# Walking through a nanobody interface with a Nocardia protein

The target is a DUF4440 domain-containing protein from Nocardia.

Target sequence: MGNVAIMIDHDALVAEIRTLHDDLARWLGRPDSADGLERFEAQTHDEFSMVVMQGSVVTREQLLAGLRGAGNSVPGLTIDIVDIEVLHRSAECAVARFREVHHRPEGAAARLTTALLVPDAQGRNGLRWRSVHETAAGN

Starting nanobody, numbered sequentially rather than by an antibody scheme: QLQLVESGGGLVQAGGSMRLSCAASGTWTLHLMGWHRQAPGKQRELVAKIHIGIGKYDDSVKGRFTISRDNTKNTVYLQMNSLKVEDTAVYYCAAVSTDGGFSLYWGQGTQVTVSS

Every structure here is computed rather than measured, as is every verdict on whether a mutation strengthens, weakens or preserves binding.

## Around the target helix at Gly66 and Gly69

Step 1 is p.Leu104Tyr, in the nanobody's CDR3 loop, and predicted affinity decreases sharply. In the parent sequence, meaning the best design so far, Leu104 rests against target Gly66. Glycine has no side chain, so a leucine can lie close to the helix there. A long, rigid tyrosine may not fit, although the variant yields no reliable complex in which to check.

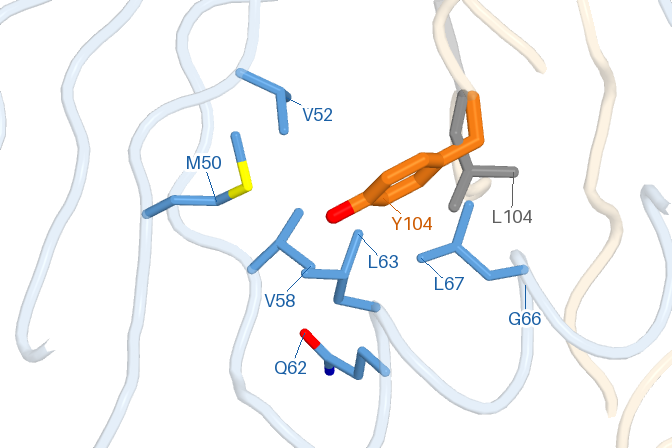
The p.Leu104Tyr mutation overlaid on the parent pose, with the old side chain gray, the new one orange, and target residues including Leu63, Gly66 and Leu67 blue. The close-ups each come from a single predicted structure, whose polar contacts are dashed; the description keeps to bonds found in a majority of the models.

Step 2, p.Lys49Ser in CDR2, is predicted to bind worse. The parent's lysine lies against target Gly69 and hydrogen-bonds to its backbone. Serine is probably too short to reach, and the variant's placement is uncertain.

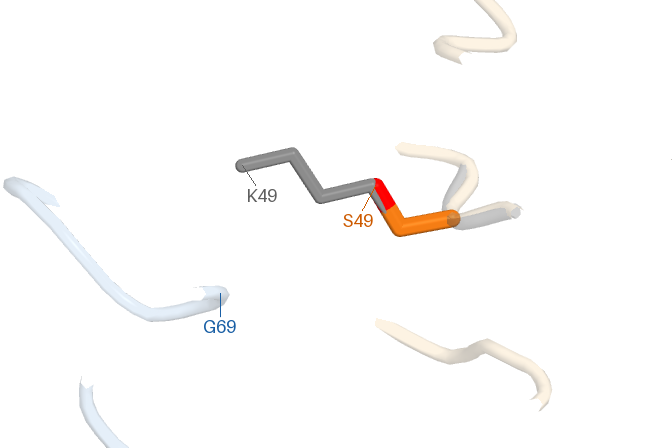
The p.Lys49Ser mutation overlaid on the parent pose beside target Gly69.

In step 3, p.Leu32Gly in CDR1 comes out behind in the prediction. Binder Leu32 covers target Ala70, just past the helix. Glycine removes that nonpolar surface and may loosen the loop, either of which could explain why no convincing complex emerges.

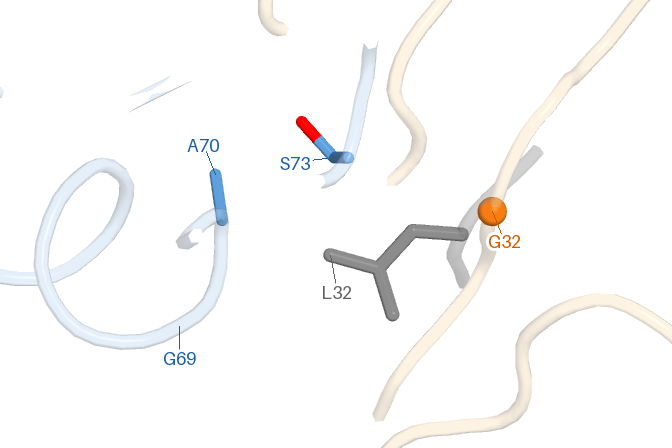
The p.Leu32Gly mutation near target Gly69, Ala70 and Ser73.

Step 4 tries p.Leu104Asp, which is predicted to be very damaging. The model cannot place this variant reliably. Where leucine meets target Gly66, aspartate would presumably bury a charge, shedding its water for little in return.

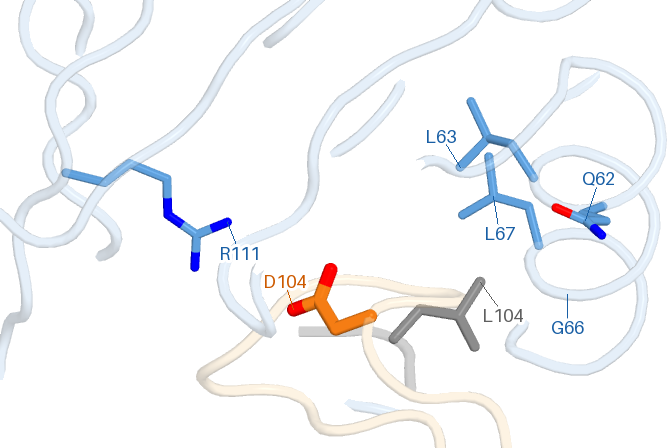
The p.Leu104Asp mutation overlaid on the parent pose near target Gly66, Leu67 and Arg111.

## CDR3 and the surface beneath it

With p.Val96Phe in step 5, predicted binding is greatly reduced. Binder Val96 only grazes target Ala70, Ser73 and Val74, but light contact need not mean spare room. The ring may crowd the interface or the neighboring binder loops, though there is no trustworthy structure to confirm this.

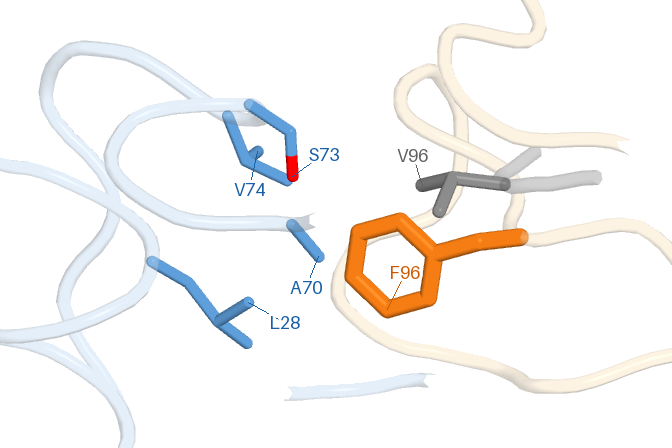
The p.Val96Phe mutation near target Leu28, Ala70, Ser73 and Val74.

Step 6 is p.Leu104Gly, and predicted affinity decreases. The side chain that meets target Gly66 is gone, and the binding geometry becomes unclear. The penalty is smaller than for tyrosine or aspartate, suggesting that a gap here costs less than an ill-suited occupant.

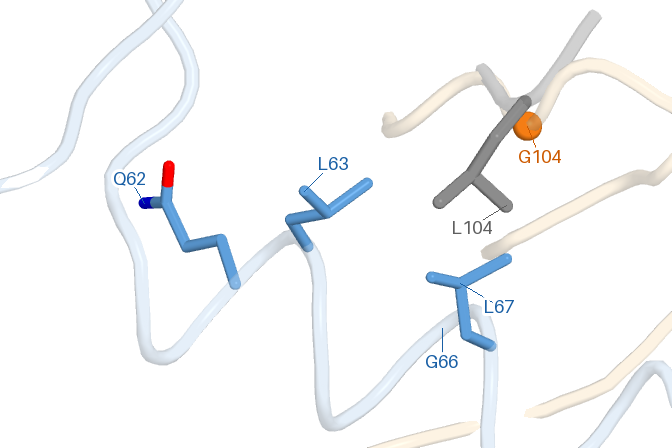
The p.Leu104Gly mutation overlaid on the parent pose near target Leu63, Gly66 and Leu67.

Step 7, p.Phe102Pro, is predicted to be damaging. Binder Phe102 nestles against target Leu28, Leu67 and Val74, while its backbone hydrogen-bonds to target His102 and Arg111. Proline lacks an amide hydrogen and restricts the backbone, so it plausibly disrupts this arrangement. Its own contacts cannot be assigned with confidence.

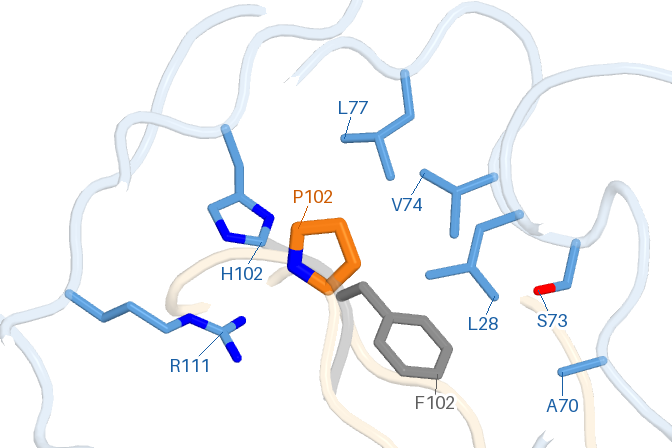
The p.Phe102Pro mutation among target Leu28, Val74, His102 and Arg111.

In step 8, p.Gly101Ser is predicted to bind worse, with no well-defined complex. Binder Gly101 just brushes target His102, Arg104, Ala109 and Arg111, so lost contacts explain little. The loop may need glycine's small size or unusual backbone freedom.

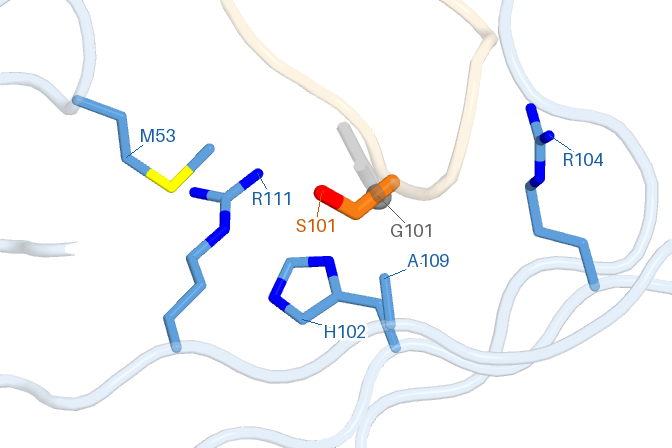
The p.Gly101Ser mutation near target His102, Arg104, Ala109 and Arg111.

Step 9 is p.Gly100Arg, and predicted affinity increases substantially. Arginine keeps the glycine's backbone hydrogen bond to target Arg111 and adds packing against target Met53. Elsewhere, binder His51 gains contact with target Ser73 and binder Leu104 with target Leu67, while binder Trp106 loses target Gln62. Arginine's long hydrocarbon stem suits a methionine neighbor, so the benefit may owe more to packing than to charge. This variant becomes the parent sequence.

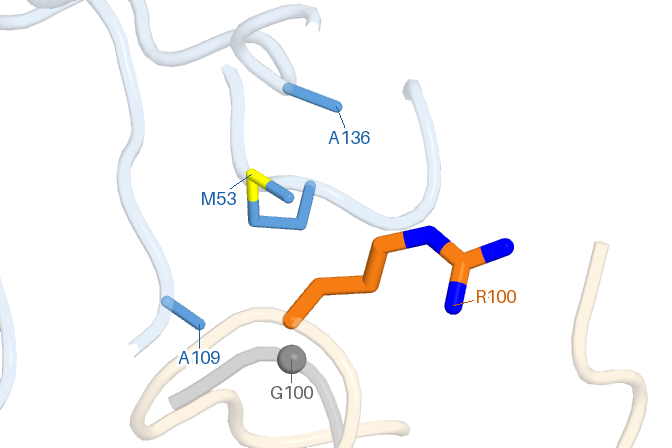
The p.Gly100Arg mutation near target Met53, Ala109 and Ala136.

## Along the target from Gly69 to Leu77

Step 10, p.Leu32Ile, comes out far behind in the prediction. The parent's leucine presses against target Ala70 and Ser73, whereas isoleucine merely skims target Gly69 and Ala70. Binder His51 also loses target Ser73, and binder Thr98 loses its packing and hydrogen bond with target Arg104. New contacts from binder Leu104 to target Leu63 and binder Trp106 to target Gln62 do not compensate. Together with the glycine result, this suggests that the site needs leucine's reach and shape: branching one carbon nearer the backbone seems enough to shift the interface.

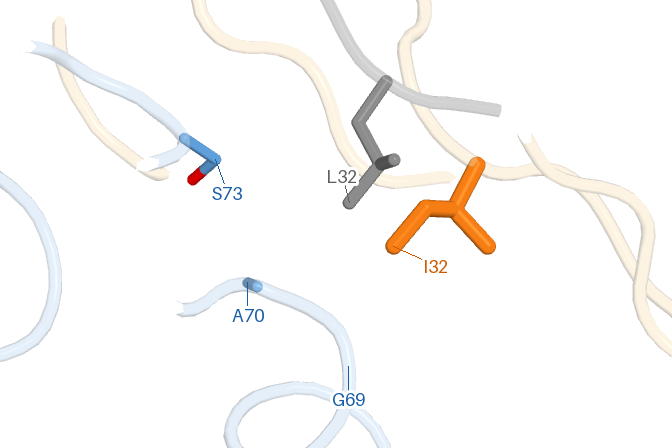
The p.Leu32Ile mutation near target Gly69, Ala70 and Ser73.

After p.Lys49Leu in step 11, predicted binding is much reduced. Leucine's side chain cannot replace the lysine's hydrogen bond to the backbone of target Gly69, and no dependable complex is found. Since short, polar serine also falls behind, the position appears to need both length and a hydrogen-bond donor.

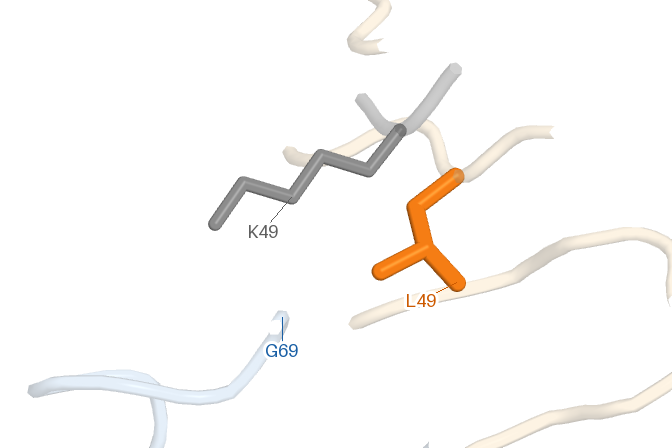
The p.Lys49Leu mutation beside target Gly69.

Step 12, p.Phe102Val, is predicted to be advantageous. Valine keeps contact with target Leu28 and Val74, and trades target Leu67 and Ala70 for Leu77 and His102. Its backbone still hydrogen-bonds to target His102 and Arg111. A compact, branched side chain may fit this nonpolar patch better while retaining the amide hydrogen that proline lacks. The gain comes despite binder Gln1 losing contact with target Gln54, and binder Arg100 its backbone bond to target Arg111. Val102 joins Arg100 in the parent sequence.

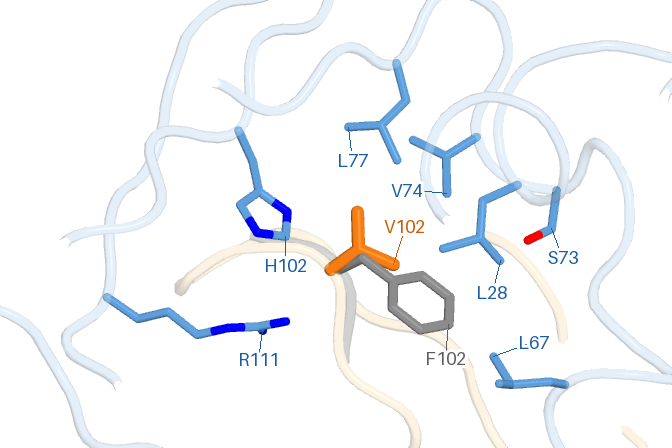
The p.Phe102Val mutation among target Leu28, Val74, Leu77 and His102.

## CDR1 and CDR2 beside target Ser73

In step 13, p.His31Val in CDR1 comes out ahead in the prediction. The parent's histidine hydrogen-bonds to target Arg104, while valine makes only glancing contact with target Ser73 and Val74. The contacts do not explain the gain, though a smaller residue may sit more comfortably here. Val31 is carried forward.

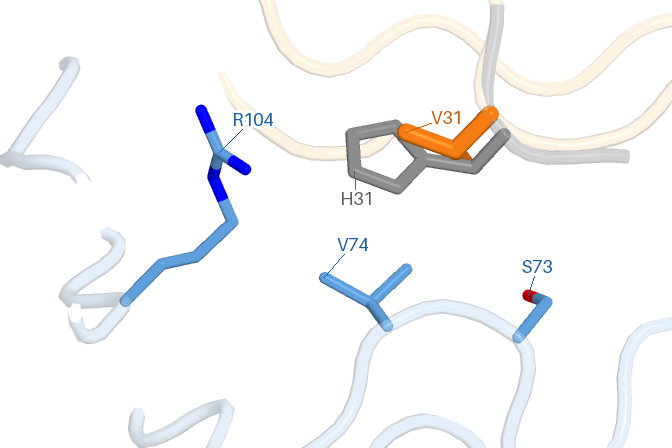
The p.His31Val mutation near target Ser73, Val74 and Arg104.

Step 14, p.His51Tyr in CDR2, is predicted to bind far worse. Binder His51 both touches target Ser73 and hydrogen-bonds to its backbone. Tyrosine keeps the packing and reaches target Pro75, but the bond disappears. Its hydroxyl probably projects too far to substitute for histidine's ring nitrogen.

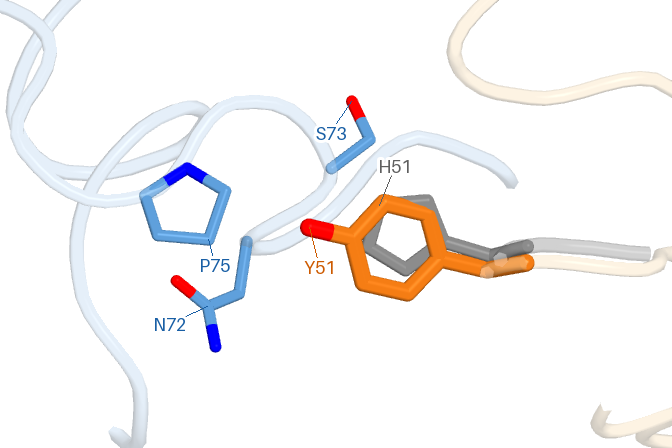
The p.His51Tyr mutation near target Asn72, Ser73 and Pro75.

Step 15 is p.Val31Trp, and predicted affinity decreases steeply. Valine's faint contacts with target Ser73 and Val74 give way to faint ones with target Ser73, Pro75, Arg104 and Glu106. Meanwhile, binder His51 loses both its packing and its hydrogen bond with target Ser73. The bulky ring may push this target loop away from CDR2, which fits a preference for a small residue at binder position 31.

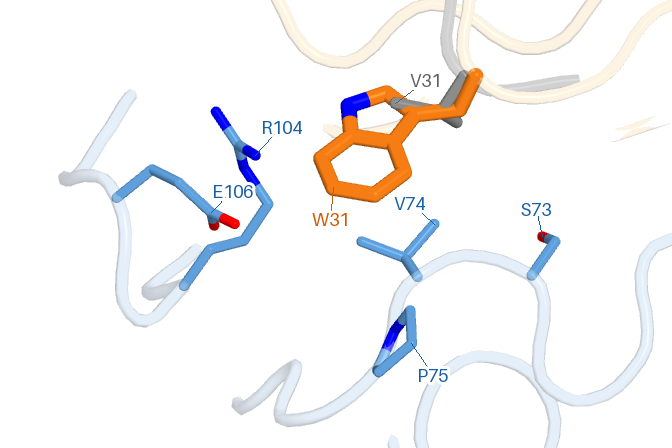
The p.Val31Trp mutation near target Ser73, Pro75, Arg104 and Glu106.

## The interface as a whole

The best design combines p.His31Val, p.Gly100Arg and p.Phe102Val. It is predicted to bind far better than the starting nanobody, and its interface is modelled with confidence.

Its sequence: QLQLVESGGGLVQAGGSMRLSCAASGTWTLVLMGWHRQAPGKQRELVAKIHIGIGKYDDSVKGRFTISRDNTKNTVYLQMNSLKVEDTAVYYCAAVSTDRGVSLYWGQGTQVTVSS

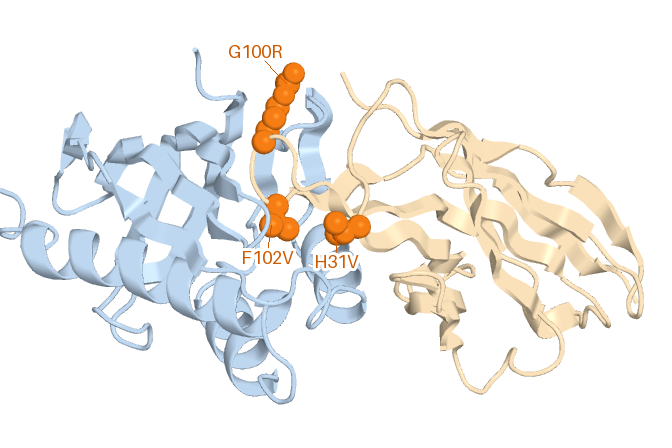
The final complex, with the target pale blue, the binder pale orange, and the side chains of binder Val31, Arg100 and Val102 as orange spheres.

The predictions favor a CDR3 whose side chains match the target's nonpolar surfaces in shape. At binder position 100, a long arginine reaches target Met53 and Ala136. At 102, compact valine meets target Leu28, Val74 and Leu77, with its backbone free to bond to target His102 and Arg111. At 104, leucine suits the helix at target Gly66 better than an aromatic, acidic or absent side chain. Binder Thr98, Ser103 and Tyr105, along with framework Gln43, Arg44 and Trp106, also contact the target, but their preferences are untested.

In the other loops, the predictions favor Leu32 against target Ala70 and Ser73, a small residue such as valine at 31, and polar side chains of the right length to bond to the target's backbone: Lys49 for Gly69 and His51 for Ser73. They disfavor replacing those two polar residues, placing large rings at binder positions 31 or 96, and constraining CDR3 with serine at 101 or proline at 102. Even isoleucine at 32, a conservative change on paper, carries a large predicted cost.